Side-chain changes in a minibinder against a Flavobacterium Crp/Fnr family regulator

The binder covers a patch of strands and loops on a Crp/Fnr family transcriptional regulator from Flavobacterium, where tyrosines and aliphatic side chains lie among several glutamates. It is 72 residues long and meets this surface with its second and third helices. All structures and changes in binding described here are predictions, not measurements.

Target sequence: MNAPKELNLWANLRNPDEIYSERITIQRDEYLVAEGMVDQYLYMVEEGAFKIFYITEYQEQIIRFGYPDSIMNSPVSFFTGAPSEFYIQALKKSVVLRIHRNDFYEYIKQNSTFLLQYTQALEAIVTQLITRETDLLTVSPTERYQRVFKRSPQLFQHIPAKYIASYLRMTPETFSRIRAQK

Starting binder: SEQEEIERVVREILAELERQFKAKMRGSHSERAERAQAMFEKKLKSAIRALERGNDEIVAAFINFLARMVAQ

Modelled complex:
């Protein structure tokens, strides 16, 4: 038995000997989750990239991205069983591990160390949501770019430029100009 | 096969939704109408692709989405 995996919930979730998971290959533009589905799965990205968004006024509003090592879900559907208001769509050919909420909760409740690690992840998510809100309140496009680039350089490695521009609330032309200045 | 029958029925539903949406949008030329048409076409293509992949849950979600667009 490997002692590091007993101490690390997130590594253990990737081990098929610890918990049942399904490996899914998904093609570019295909969906893991669509609005109206009840989807109570945790998705762990192995390869590829995803956008997480909702639709208002017939426009996609990107909330987050997923790329290798990201953990994704549709939170309201995952926590409550209500229909998802979000889409999770592959931006390119991708591979994810899928774990059902029931299996996840049964696993973490067996060990208080895992429960603590889950709680710490939830605290980090809340902090990230607040930080995302301040990104959107930042008026300067150059400052929005710099804030997100410093915080999440891997996003810029995995996500096509047009989606990053949309995420930063700027035109592709403005994004290209700002990136060229760096 | 049962899968082939399901695909046939779904394609008929999608074709009917498309006919109803086009009739509804006839003569509409606003920026909002153009976005609606683009979104409908995008989701219709996604539904057909999901159908070809056998992903019934995604197909059902997009039928509901398209039906709501028609009903609005």

In the first trial, Ala36Lys + Ser46Asp improves predicted affinity over the starting design. On helix 2, Ser46 only grazes target Tyr31, whereas Asp46 packs against it and forms a hydrogen bond, plausibly helping to anchor the helix. Lys36 rests on target Tyr58 as alanine did, and binder Arg49 loses a hydrogen bond to the target backbone. Both changes are carried forward.

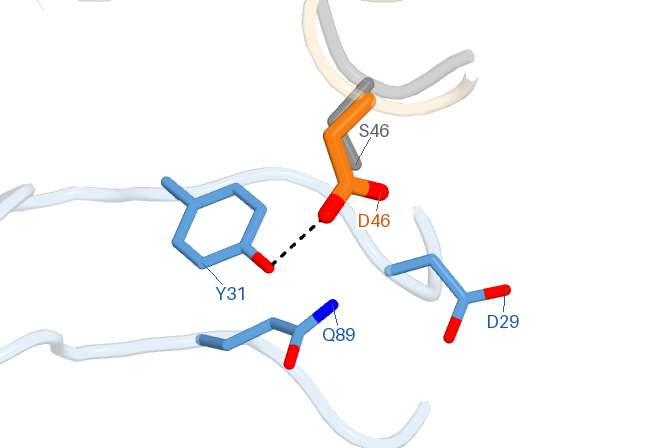
Ser46Asp near target Asp29, Tyr31 and Gln89, with the old side chain gray, the new one orange and target residues blue. Here and below, any dashes link polar atoms that lie close in one sampled model; the description keeps to bonds found in a majority of the models.

The next trial, Arg35Glu + Lys43Arg, badly hurts predicted binding. Arg35 hydrogen-bonds to the backbone of target Glu57; Glu35 bonds to target Gln59 instead and brings negative charge to an acidic loop, a likely cost. Arg43 still bonds to target Tyr31 and trades Tyr87 for Ile55 and a salt bridge with Glu60, but the pair is dropped.

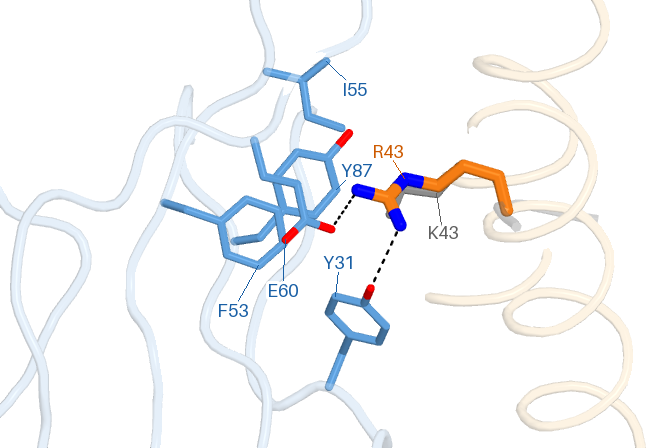
Lys43Arg with target Tyr31, Ile55, Glu60 and Tyr87.

Once Arg49Glu + Ala61Ile + Phe62Trp is introduced, the modelled interaction weakens sharply. Glu49 leaves target Glu30, as like charges would. On helix 3, Ile61 packs on target Met37 and Trp62 keeps the phenylalanine's partners, but binder Ile58 loses target Tyr31 and Met37. The bulkier pair may prop the helix away.

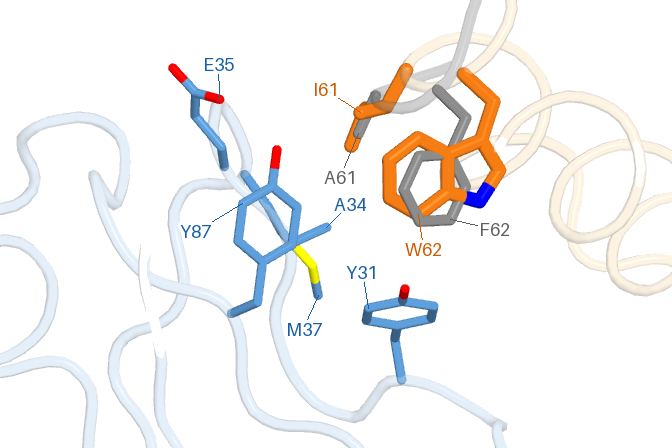
Phe62Trp and Ala61Ile with target Tyr31, Met37 and Tyr87.

Introducing Arg35Lys + Met39Lys + Ile58Thr greatly lowers predicted affinity, and no reliable bound arrangement emerges. Met39 had lain against target Ile55, Tyr58 and Gln59, and Ile58 against Tyr31 and Met37. Polar replacements probably suit these greasy contacts poorly, although the backbone bond from Arg35 is also at stake.

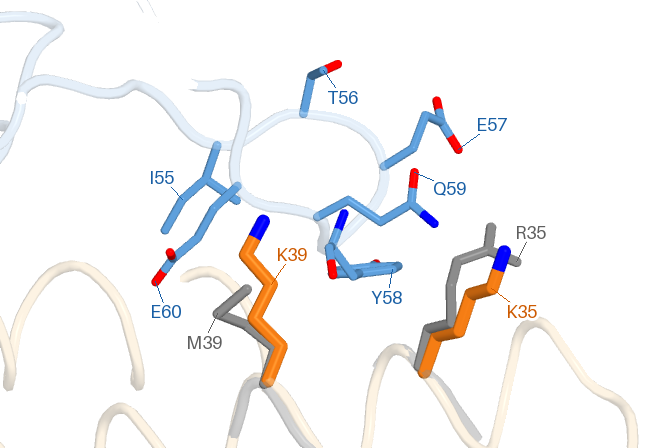
Met39Lys and Arg35Lys, overlaid on the earlier design's pose, with target Ile55 through Glu60.

Once Lys36Arg + Arg68Thr is made, the predicted interaction is undermined. Arg36 packs on target Tyr58 just as lysine does. Thr68, short and neutral, cannot keep the salt bridge from Arg68 to target Glu35, which is the more evident explanation.

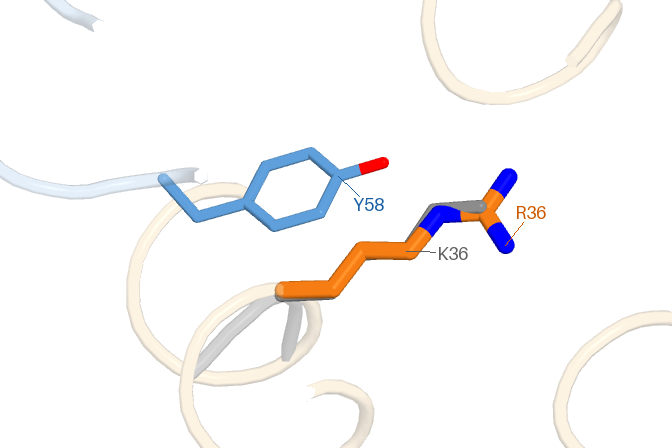
Lys36Arg beside target Tyr58.

The Phe62Leu + Phe65Lys + Gln72Asp variant is predicted to bind more tightly than the best design so far. Leu62 retains target Tyr31 while releasing Ala34 and Tyr87. Lys65 packs on target Ile55 like the phenylalanine and adds a salt bridge to Glu35, suiting a site both greasy and acidic. The terminal Asp72 keeps the hydrogen bond to target Tyr58 and now packs on it, as does binder Arg35. All three changes are kept, with their separate shares unknown.

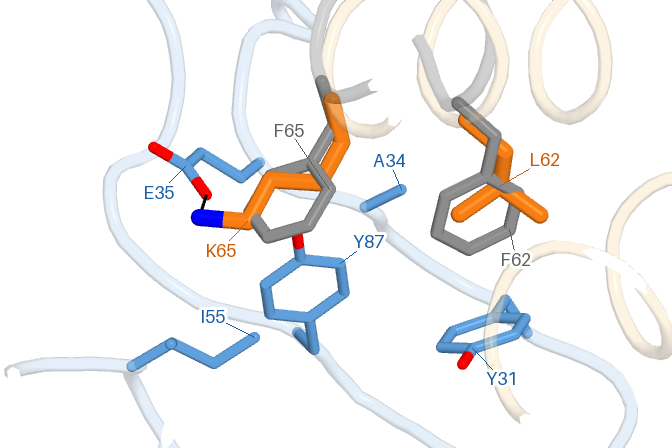
Phe65Lys and Phe62Leu with target Tyr31, Glu35, Ile55 and Tyr87.

For Asn55Phe + Asp56Asn, predicted affinity declines steeply and the binder's placement becomes uncertain. Asn55, in the loop before helix 3, only brushes target Tyr31, and Asp56 has no lasting partner on the target. Contacts do not explain the result; the pair may support the turn into the helix.

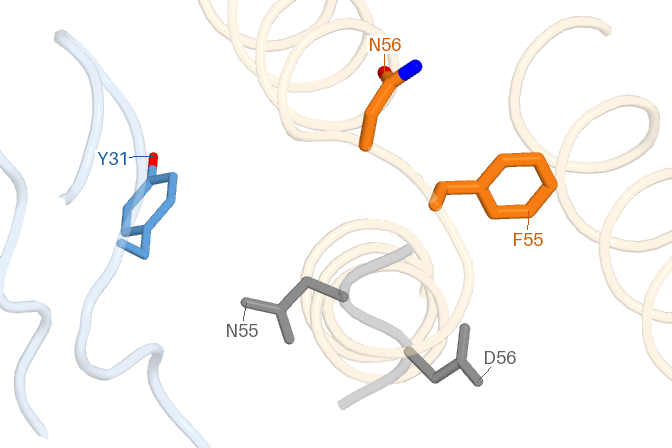
Asn55Phe and Asp56Asn, overlaid on the earlier design's pose, near target Tyr31.

The combination Lys36Arg + Met39Phe + Glu57Leu hurts predicted binding. Arg36 and Leu57 stay on target Tyr58 and Met37, respectively, and Phe39 extends the methionine's contacts to target Glu60. Despite gains elsewhere, binder Arg32 and Arg35 come off target Tyr58, and Arg35 loses its backbone bond. The rigid ring may displace this loop.

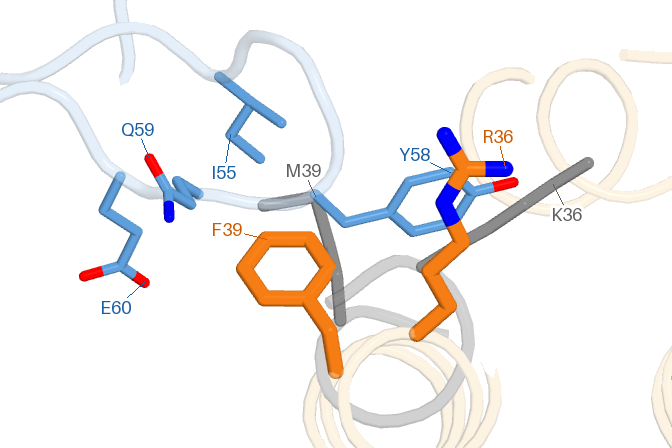
Met39Phe and Lys36Arg with target Ile55, Tyr58, Gln59 and Glu60.

With Met39Leu + Arg49His, the modelled interaction persists essentially unaltered. Leu39 retains target Ile55 and Tyr58 but not Gln59, so another aliphatic side chain appears tolerable. Arg49 only skims target Arg28 to Glu30 at this stage, so little seems lost when His49 makes no stable contact. Neither change is kept.

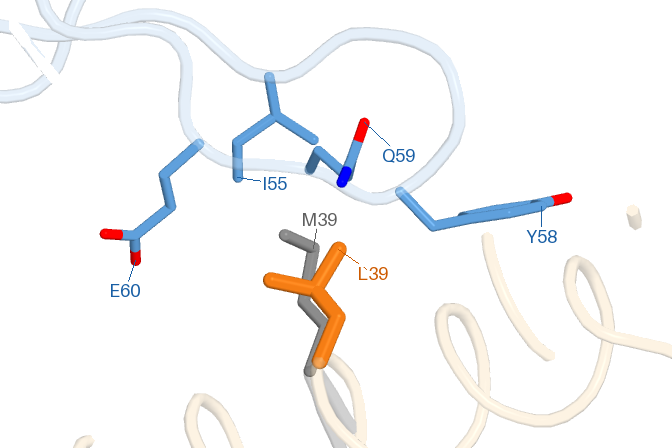
Met39Leu with target Ile55, Tyr58 and Gln59.

Introducing Lys43Leu + Ile48Arg raises predicted affinity. Lys43 had engaged target Tyr31, Glu60 and Tyr87, whereas Leu43 simply packs on Ile55. Binder Lys42 now hydrogen-bonds to target Tyr31 and Gln89, and Asp46 also reaches Gln89. Removing a neighbouring positive charge may let Lys42 settle into this network. Position 48 has no steady target contact before or after. Both changes are carried forward.

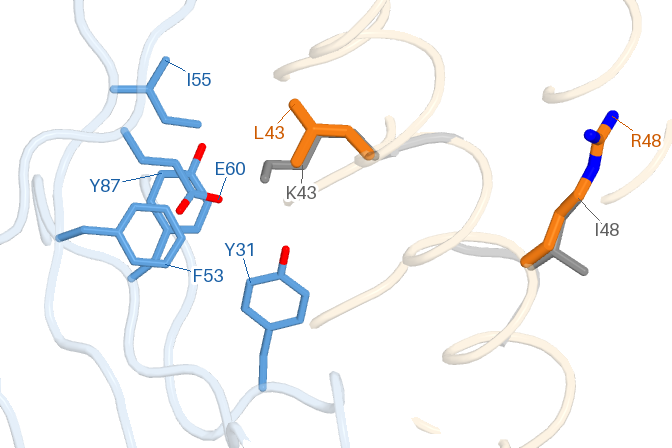
Lys43Leu and Ile48Arg, with target Tyr31, Ile55, Glu60 and Tyr87 shown.

Once Lys36Tyr + Arg49Lys + Met69Gln is made, the predicted interaction is severely undermined. Tyr36 adds packing on target Glu57, but binder Arg35 loses its backbone bond there and its contact with Gln59. Gln69 gives up the methionine's packing on target Tyr58, and Lys49 leaves Glu30. A looser grip on the Tyr58 loop is a plausible cause.

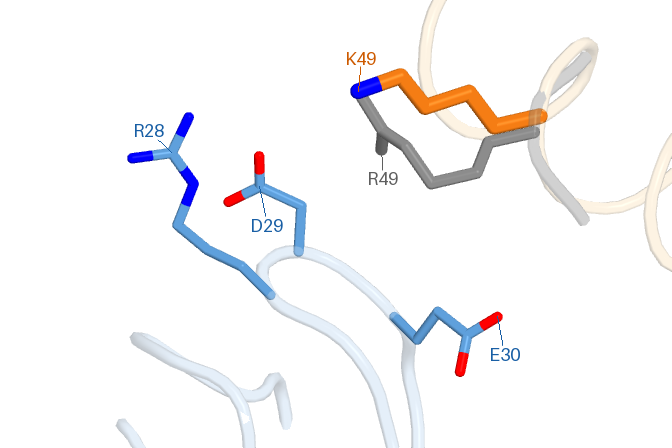
Arg49Lys near target Arg28, Asp29 and Glu30.

The Lys42Phe + Arg49Tyr + Ala61Gly variant is expected to bind far less tightly than the best design so far. Phe42 cannot replace the lysine's hydrogen bonds to target Tyr31 and Gln89 or its salt bridge to Glu60, a loss that probably outweighs any relief from nearby target Lys51. Tyr49 stays on target Glu30, but Gly61 and binder Ile58 both lose Met37.

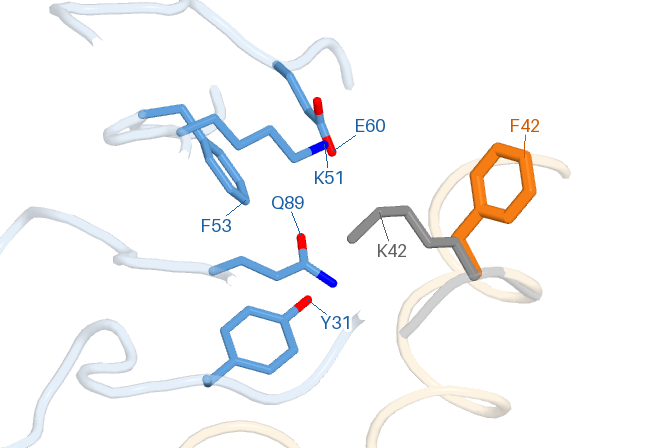
Lys42Phe with target Tyr31, Lys51, Glu60 and Gln89.

Ala61Glu + Lys65Asn brings a large decline in predicted affinity, with no dependable model of the complex. Glu61 would put a charge where alanine meets target Met37, close to the acidic Glu35. Asn65 is neutral and probably too short to replace the lysine's contacts with target Glu35 and Ile55.

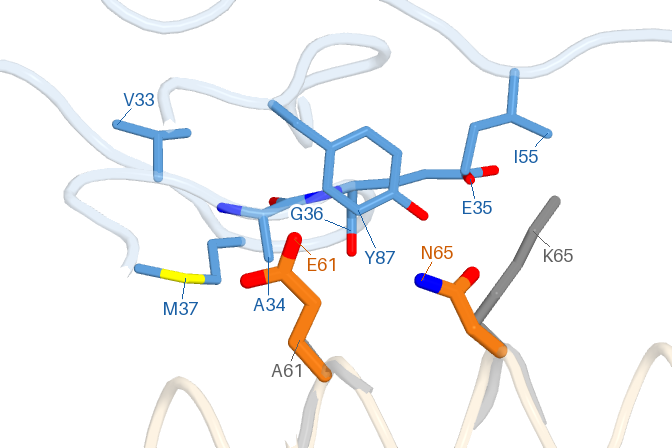
Lys65Asn and Ala61Glu, overlaid on the earlier design's pose, with target Glu35, Met37 and Ile55.

The pair Glu57Tyr + Leu62Tyr greatly hurts predicted binding. Tyr57 and Tyr62 keep their predecessors' contacts with target Met37 and Tyr31, respectively. On helix 2, however, Lys42 loses target Gln89 and Leu43 loses Ile55, suggesting that the added bulk shifts how the binder sits.

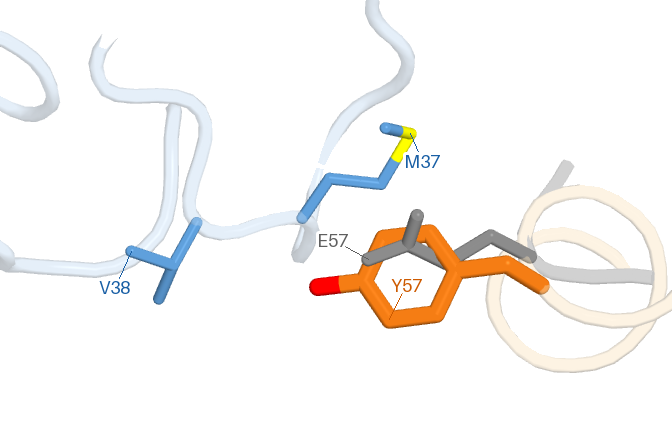
Glu57Tyr beside target Met37 and Val38.

Once Lys36Leu + Arg53Phe is introduced, the modelled interaction weakens. Leu36 stays on target Tyr58, and Phe53 on Gln27 and Glu30, but the ring cannot form the arginine's salt bridge to Glu30. Binder Arg32 also loses its bridge to target Glu57, and Met69 leaves Tyr58. A regained backbone bond from Arg49 apparently does not compensate.

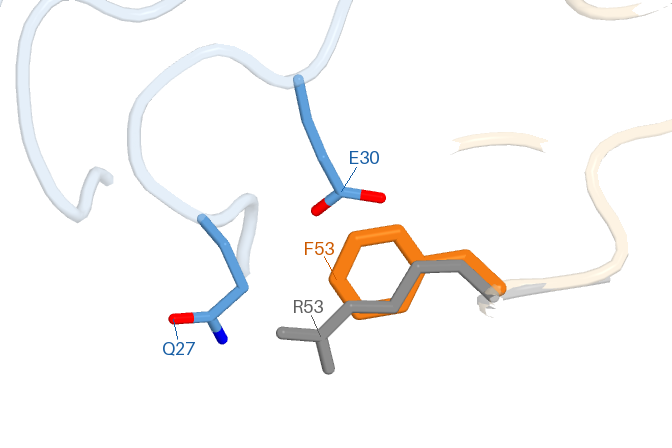
Arg53Phe with target Gln27 and Glu30.

Introducing Arg35Phe + Lys36Met + Glu57Leu lowers predicted affinity substantially. Phe35 packs broadly along the target loop but cannot donate the arginine's hydrogen bond. Met36 moves from target Tyr58 to Glu57, and Leu57 all but leaves target Met37. Binder Met39 loses target Tyr58 and Gln59, and Lys42 its bridge to Glu60, so the new packing seems to come at the expense of established contacts.

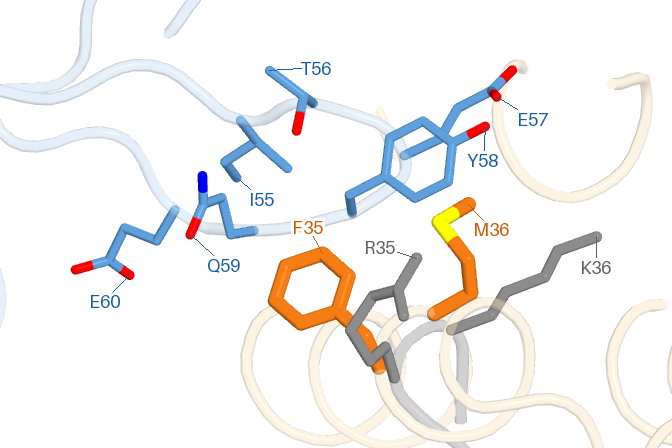
Arg35Phe and Lys36Met with target Ile55 through Glu60.

The best design overall comes from the tenth trial and carries Ala36Lys + Lys43Leu + Ser46Asp + Ile48Arg + Phe62Leu + Phe65Lys + Gln72Asp. It is predicted to bind far better than the start, with a confidently modelled interface.

Final binder: SEQEEIERVVREILAELERQFKAKMRGSHSERAERKQAMFEKLLKDARRALERGNDEIVAALINKLARMVAD

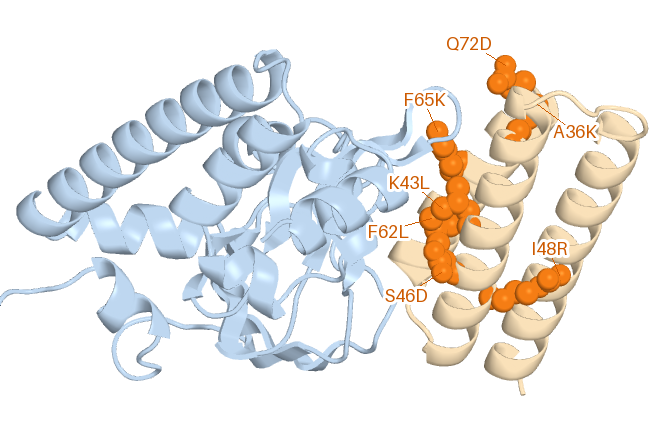
The final complex, with the target pale blue, the binder pale orange and side chains that differ from the start as orange spheres.

The predictions favor aliphatic packing surrounded by well-placed charges, though every trial combines changes and single-position preferences remain inferences. Binder Met39 (or leucine), Leu43 and Met69 cover target Ile55 and Tyr58, with Lys36 and Asp72 also meeting that tyrosine. Binder Ile58, a small Ala61 and Leu62 cover target Tyr31 and Met37. Lys42 and Asp46 supply hydrogen bonds to target Tyr31 and Gln89, and Arg35 to the backbone of target Glu57. Long, positive side chains suit the target's glutamates: Arg32 for Glu57, Lys42 for Glu60, Arg53 for Glu30, and Lys65 and Arg68 for Glu35.

The predictions argue against removing those charges, adding acids at binder positions 35, 49 or 61, making positions 39 and 58 polar, or altering Asn55 and Asp56 together. They also disfavor new aromatic rings at this interface, since every variant that introduces one is predicted to bind less well, even when the ring gains contacts.